# A minibinder against 5-formyltetrahydrofolate cyclo-ligase

The starting design is a 66-residue minibinder that rests against 5-formyltetrahydrofolate cyclo-ligase from Aquirufa through its loops, a strand and two helices. Every structure and outcome here reflects how a prediction model sees the interface, not a laboratory measurement.

Target: MKKAEIRKIVLAQRTQLAEKEFLERSQRVIETLTSLLTPGKTIASFKAIPHRNEISLDSLEGNFAFPRVTSAAEGTMEMVLAAEFANSDWGIPEPVGGTVVKPTDFDIVLLPLLTFDLNGNRVGYGKGFYDRYLALCRPDCLKIGISLFDPVDLIEEVESHDIPLDIAICPAKLYDFR

Starting design: MFVSLEDGPIEVLNPNAGLFDLLTVRFPDGRVEILDSDEIAKLKTPDGSDAFASIVEALAEYRRRQ

Predicted starting complex, target first:
Amino acid sequence: MKKAEIRKIVLAQRTQLAEKEFLERSQRVIETLTSLLTPGKTIASFKAIPHRNEISLDSLEGNFAFPRVTSAAEGTMEMVLAAEFANSDWGIPEPVGGTVVKPTDFDIVLLPLLTFDLNGNRVGYGKGFYDRYLALCRPDCLKIGISLFDPVDLIEEVESHDIPLDIAICPAKLYDFR
Amino acid sequence: MFVSLEDGPIEVLNPNAGLFDLLTVRFPDGRVEILDSDEIAKLKTPDGSDAFASIVEALAEYRRRQ
Repeated sequence: MKKAEIRKIVLAQRTQLAEKEFLERSQRVIETLTSLLTPGKTIASFKAIPHRNEISLDSLEGNFAFPRVTSAAEGTMEMVLAAEFANSDWGIPEPVGGTVVKPTDFDIVLLPLLTFDLNGNRVGYGKGFYDRYLALCRPDCLKIGISLFDPVDLIEEVESHDIPLDIAICPAKLYDFR
Repeated sequence: MFVSLEDGPIEVLNPNAGLFDLLTVRFPDGRVEILDSDEIAKLKTPDGSDAFASIVEALAEYRRRQ
């Protein structure tokens, strides 16, 4: 199945989740993720986009930076330590002010997924924002994907510059691809 | 909202869409399609360049006026 088809199917499935089930799935993922996070790590996180039913990680404590788009056209972003967020021109919540973190300073990057496969390949929202950002990170930076749904068997259209996950967490279990 | 492309204007039917949202687009022949960002990147401006930047800026400007 092609990535565009997967995106359309999974986004429809997210919209159809009942609130109770969404919260239960989110809680299971957060509990598993919390067991992996150790104090003192510098972590690239994400801010949930409410109309897309993304898992909110706001309950987690730690040294978290959040994405801010630097060029929508080029698919580039920076990660920012910030206390305040506002909807940007791009219709997503982004840091207001704050301190930009160098990609090489991250120990962990948390990735919001639409889905992943059994080989650790992933589908996000498109335009390669995370692939481009991860290429700037240290090779030993831990890449953890966050998903509301079980993986698919195989994602087609995996390219040589696509960067796979180290770990994926869905409500049912943790997958370790290392 | 209308955006000029190489084969004529398209109408974005959900102009409040954010970056990474699916767009519902009406083409000049009346066909309506739902496109993701990678599919939008395949569209071309009248000068033949990638229309993604033009469409994203048009959405951002629409949002600023709301």

The binder's loop from Leu19 to Leu22 lies among target residues that include Arg52, Trp90 and Tyr125. Its acidic Asp36, Asp38 and Glu39, around the start of helix 1, face the target's Arg7 and Lys8. Its helix 2 runs from target Ala73 past Trp90 to Asp89. Each mutant is built on and compared with the reference, the best design so far.

## The loop and helix beside target Trp90

The first change is Gly18→Ala, at a binder loop position that only grazes target Arg52, Trp90 and Gly91. Per the model, it probably boosts affinity for the target. Ala18 rests against target Gly91, although binder Ser37 loses its hydrogen bond to the backbone of target Tyr125. The methyl group may fill a small gap and restrain the loop. This mutant becomes the reference.

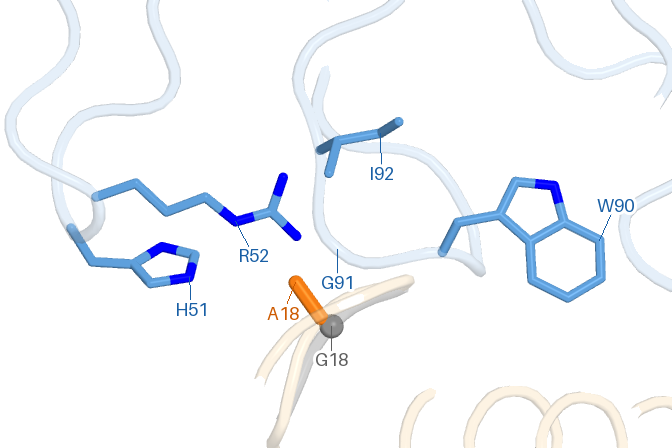
Gly18→Ala, with the old residue in gray, the new one in orange and target residues, including Trp90 and Gly91, in blue. Here and below, any dashes link polar atoms that lie close in one sampled model; a bond that most other predictions lack is treated as absent in the text.

Next, Leu19→Ile comes with Phe52→Trp. Leu19 touches target Val69, Ala72 and Trp90 and hydrogen-bonds through its backbone to Arg52 and Trp90; Phe52, in helix 2, leans on target Lys127. The predicted outcome is a more stable complex. Ile19 keeps the backbone bonds and trades Val69 for target Ile92, while Trp52 adds contact with target Ala73 and a hydrogen bond to the Ala72 backbone. The Ser37 bond also returns. Tryptophan offers a ring NH that phenylalanine lacks, but either change could account for the gain. Both are carried forward.

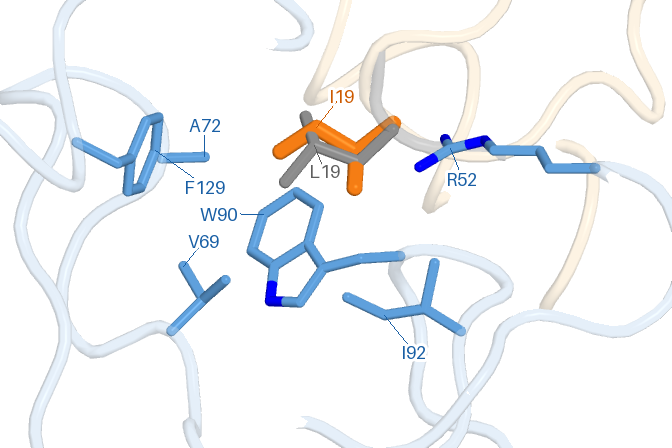
Leu19→Ile among target Val69, Ala72, Trp90 and Ile92.

## Facing target Lys8

Glu39→Gln removes a charge from helix 1, where the glutamate touches target Ala4 and forms a salt bridge with Lys8. The computed hold on the target is far looser. Gln39 hydrogen-bonds to target Arg7 instead, the binder shifts, and Ile19 loses its bond to target Arg52. The charge pair probably helps set the position of the whole binder.

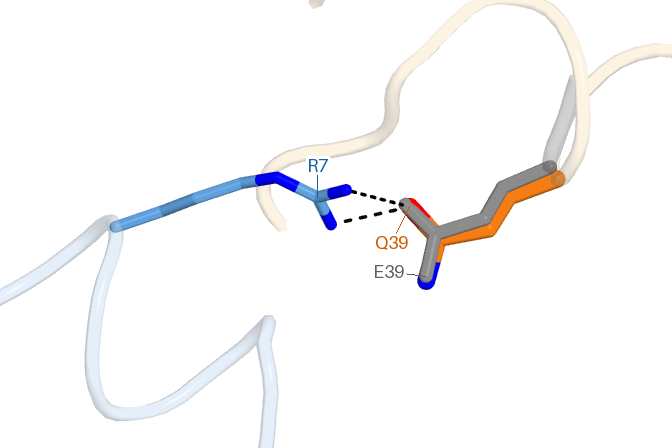
Glu39→Gln beside target Arg7, with the old binder laid onto the new pose.

Leu22→Phe is paired with Arg63→His. In the loop, Leu22 touches target Lys8 and Leu11; in helix 2, Arg63 lies against target Asp89 and Gly91 and hydrogen-bonds to the Asp89 backbone. Set against the reference, this mutant is predicted to be a weaker binder. Phe22 reaches toward target Leu114, Val123 and Tyr125, His63 loses the hydrogen bond, and the binder moves, separating its Asp21 from target His51. Either the added bulk or the lost bond could be responsible.

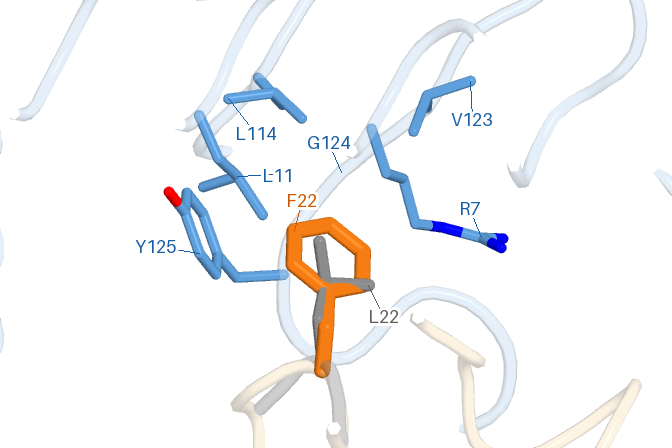
Leu22→Phe near target Leu11, Leu114 and Tyr125, with the old binder laid onto the new pose.

## Around target Gly91 and Tyr125

Ala18→Asn puts a larger, polar group where the methyl meets target Gly91. With it in place, the modelled binder appears to match the reference. Asn18 also reaches target Ile92, but Ile19 loses its bond to target Arg52, so gains and losses may cancel. Ala18 stays.

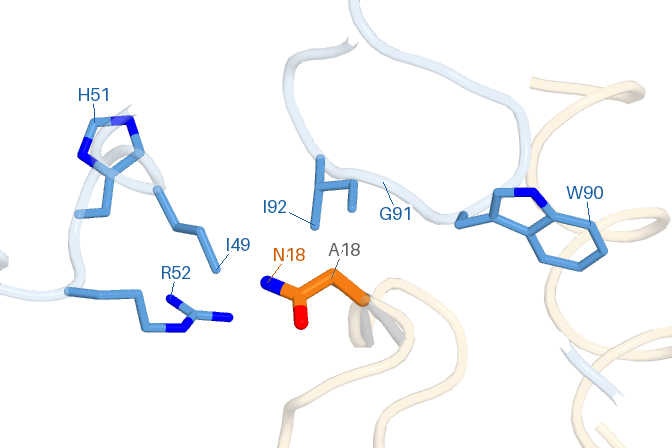
Ala18→Asn beside target Arg52, Gly91 and Ile92.

Ser37→Ala removes the helix 1 hydroxyl that bonds to the backbone of target Tyr125. Per the model, this probably does not alter affinity. Ala37 only brushes target Tyr125 and Lys127. The hydrogen bond seems to be worth little, perhaps because water can satisfy the same groups. The reference keeps serine.

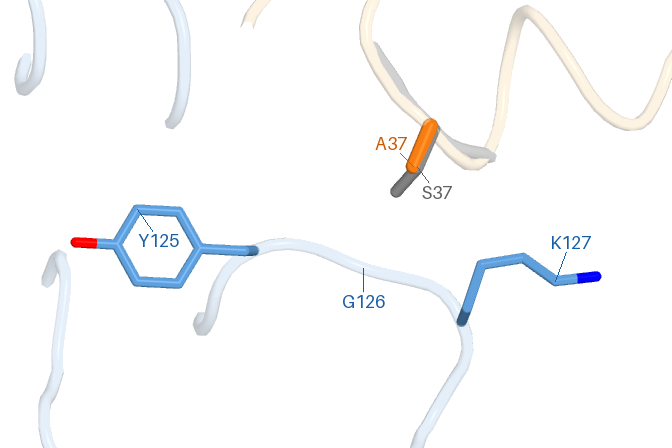
Ser37→Ala beside target Tyr125, Gly126 and Lys127.

Ala18→Asp and Ile19→Pro together replace the alanine on target Gly91 and the isoleucine among target Ala72, Trp90 and Ile92. The computed outcome is a greatly destabilized complex. Asp18 engages target His51 and Arg52, while binder Asp21 loses His51. Pro19 retains only contact with Trp90, without the backbone hydrogen bonds. Proline has no amide hydrogen to donate, which makes it a plausible cause, though the aspartate may contribute.

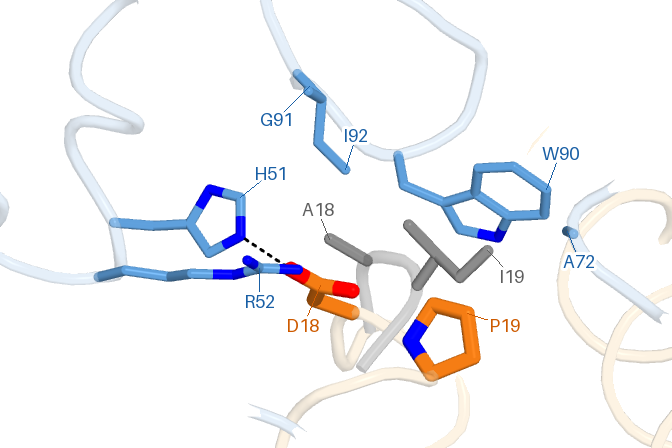
Ala18→Asp and Ile19→Pro near target His51, Arg52 and Trp90.

Phe20→Leu exchanges the loop's aromatic ring, which lies against target Tyr125, Lys127 and Phe129, for a branched side chain. The predicted effect is a tighter hold. Leu20 touches the same residues, so the contacts do not explain the gain; its shape may simply fit more easily. This mutant becomes the reference.

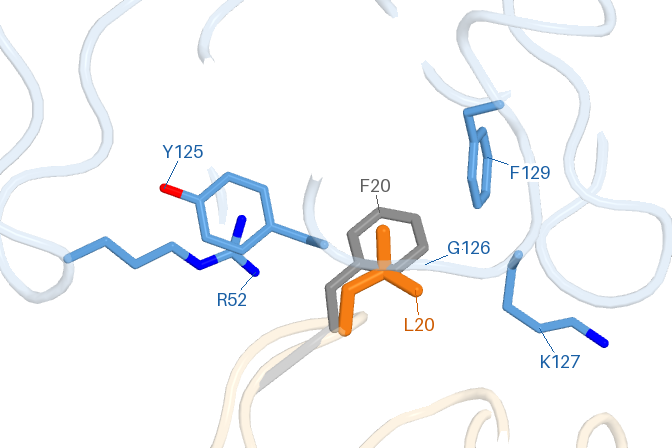
Phe20→Leu among target Tyr125, Lys127 and Phe129.

## Helix 2 at target Asp89, and the loop leucines

Arg64→Met changes a helix 2 residue that rests on target Asp89 and forms a salt bridge with it. Set against the reference, the mutant is expected to be a far weaker binder. Met64 finds no lasting contact, and neighbouring Arg63 no longer nestles against Asp89. A long but neutral side chain apparently cannot stand in for the charge.

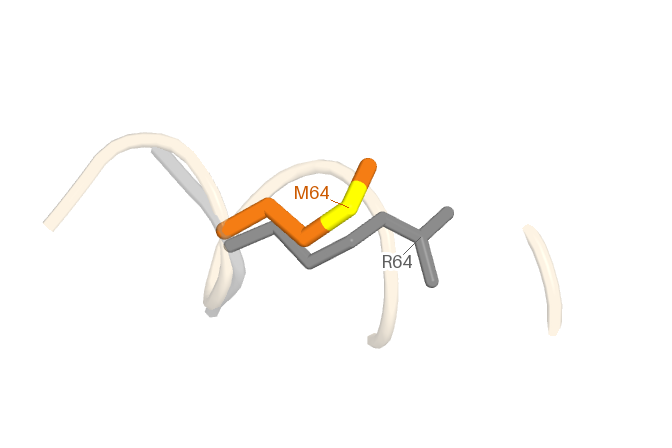
Arg64→Met, with the old binder laid onto the new pose and no target residue close enough to draw.

Leu20→Met places a more flexible chain where leucine meets target Tyr125, Lys127 and Phe129. With methionine in place, the binder appears to equal the reference in predicted affinity. Met20 keeps Tyr125 and Phe129 but loses Lys127, suggesting that nonpolar contact with the rings matters more. Leu20 is retained.

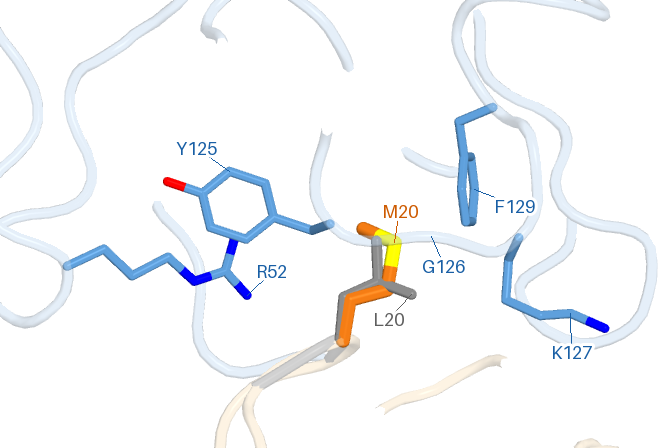
Leu20→Met among target Tyr125, Lys127 and Phe129.

Leu22→Phe now comes alone, again replacing the leucine on target Lys8 and Leu11. Per the model, it probably lowers affinity sharply. The ring keeps Leu11 and reaches target Arg7, Leu114 and Tyr125, but binder Ile34 loses its backbone hydrogen bond to Lys8, and binder Asp36 leaves target Ala4. The bulk seems to win new contacts at the expense of more useful ones nearby.

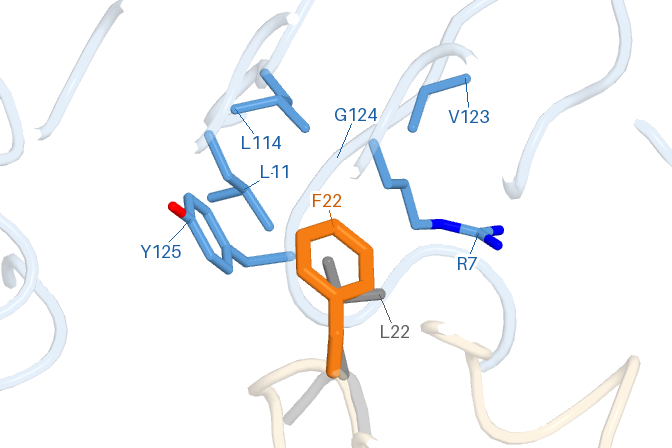
Leu22→Phe near target Arg7, Leu11, Leu114 and Tyr125, with the old binder laid onto the new pose.

Arg63→Phe replaces the arginine that touches target Gly91 and bonds to the Asp89 backbone. The modelled outcome is a strongly destabilized complex. The binder cannot be placed reliably, so no new contacts can be read. Phenylalanine has neither a charge nor a side-chain hydrogen-bond donor, which probably suits this acidic loop of the target poorly.

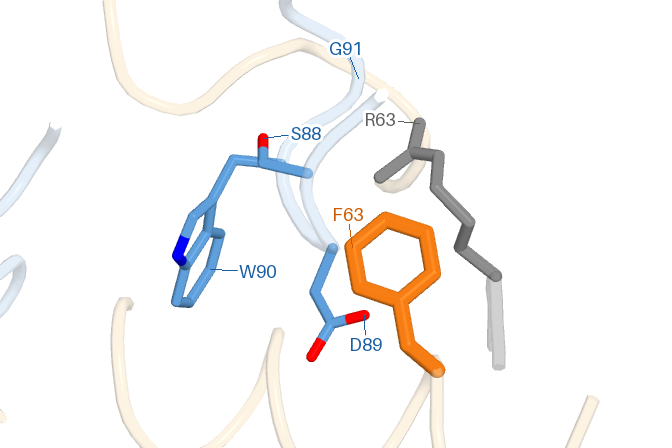
Arg63→Phe beside target Ser88, Asp89, Trp90 and Gly91.

Leu20→Phe and Arg63→Lys alter both the leucine on target Tyr125, Lys127 and Phe129 and the arginine at target Asp89. The predicted hold is looser. Phe20 lacks the Lys127 contact, and Lys63 touches only target Gly91. Returning to phenylalanine undoes an earlier gain, so the cost of lysine itself is uncertain, though its charge does not preserve the Asp89 bond.

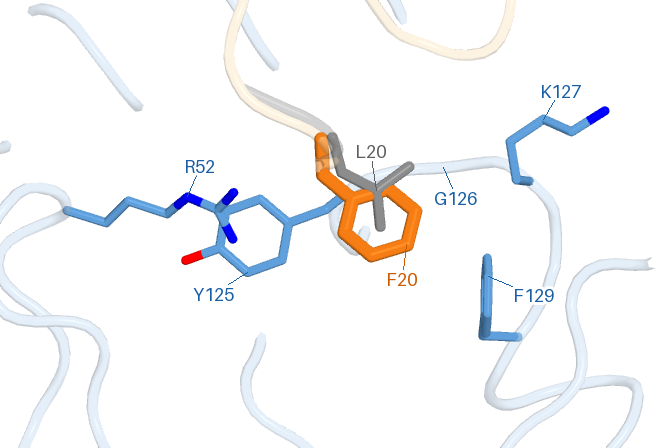
Leu20→Phe among target Tyr125, Lys127 and Phe129.

## The sites at target Trp90 and Lys8

Ile19→Trp accompanies Glu39→Asn. The isoleucine sits among target Ala72, Trp90 and Ile92, and the glutamate pairs with target Lys8. Compared with the reference, this mutant is computed to be a much weaker binder, and its position on the target is uncertain. Crowding at position 19 and the missing charge at 39 are both plausible causes.

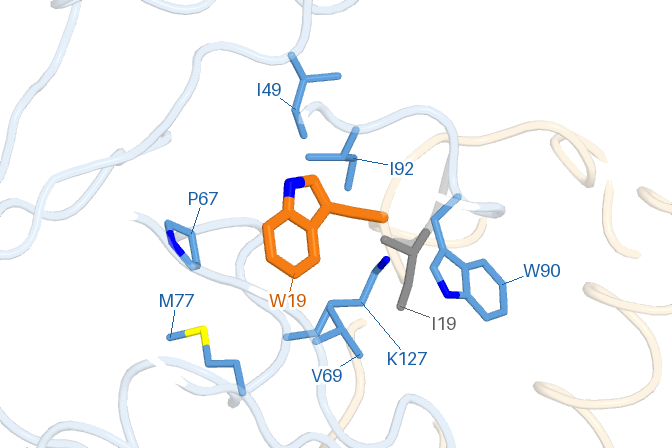
Ile19→Trp near target Val69, Met77, Trp90 and Ile92.

Ile19→Asn changes the same isoleucine, while Ala60→Glu replaces a small helix 2 residue lying against target Asp89 and Trp90. With both in place, the binder appears to fall far short of the reference in the prediction. No dependable arrangement emerges. Asparagine may be too polar for its site, and glutamate may repel Asp89, but the effects cannot be separated.

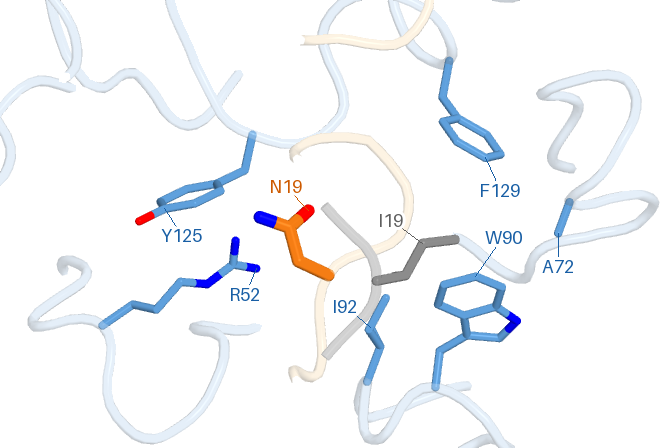
Ile19→Asn near target Ala72, Trp90 and Ile92.

Glu39→Asp shortens the side chain that touches target Ala4 and pairs with Lys8. Per the model, it probably lowers affinity. Asp39 keeps the salt bridge but loses Ala4, and binder Asp38 loses its hydrogen bond to the backbone of target Lys127. Taken with the glutamine mutant, this suggests that both reach and charge matter here.

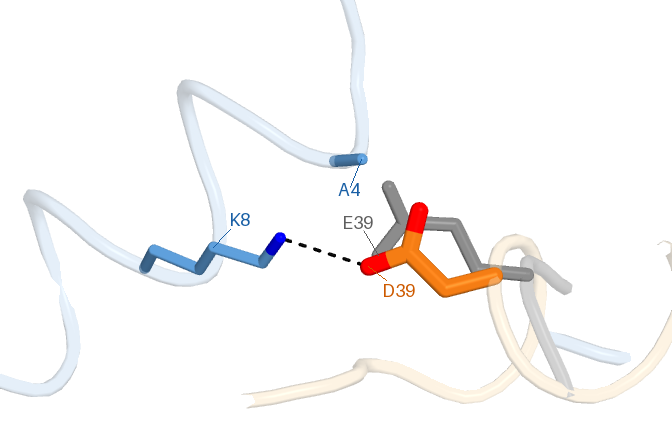
Glu39→Asp beside target Ala4 and Lys8.

## The whole interface

The best design carries Gly18→Ala, Leu19→Ile, Phe20→Leu and Phe52→Trp. It is predicted to bind far better than the starting design, and its interface is modelled with confidence.

Final design: MFVSLEDGPIEVLNPNAAILDLLTVRFPDGRVEILDSDEIAKLKTPDGSDAWASIVEALAEYRRRQ

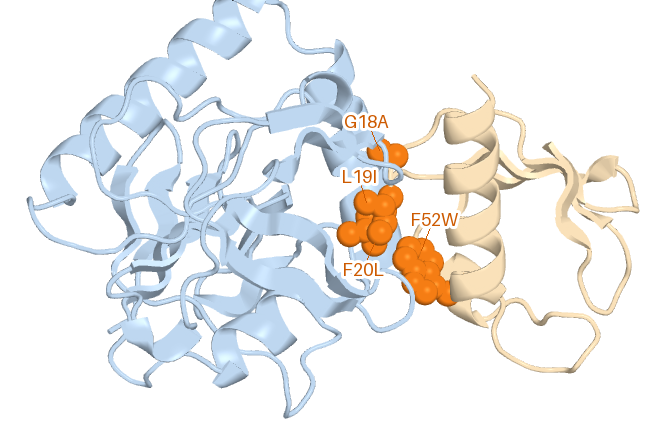
The final complex, with the target in pale blue, the binder in pale orange and the side chains that differ from the start as orange spheres.

The predictions favor a binder loop with nonpolar side chains of modest size. That means alanine at 18 against target Gly91, though asparagine is tolerated, and isoleucine at 19, with its backbone free to bond to target Arg52 and Trp90. Leucine or methionine suits position 20, against target Tyr125 and Phe129, and leucine suits 22, against target Lys8 and Leu11.

Around that loop, they favor complementary charges with enough reach: glutamate at 39 for target Lys8, and arginines at 63 and 64 for target Asp89. Binder Asp36 and Asp38 pair with target Arg7 but are untested. Trp52 adds a hydrogen bond, though its benefit is seen only together with Ile19, while the Ser37 hydroxyl appears dispensable.

The predictions argue against phenylalanine at 20, 22 or 63, a shorter or neutral residue at 39, and loss of the charge at 64. Proline, tryptophan or asparagine at 19, aspartate at 18, glutamate at 60, and histidine or lysine at 63 also look risky, although each appears only alongside another change.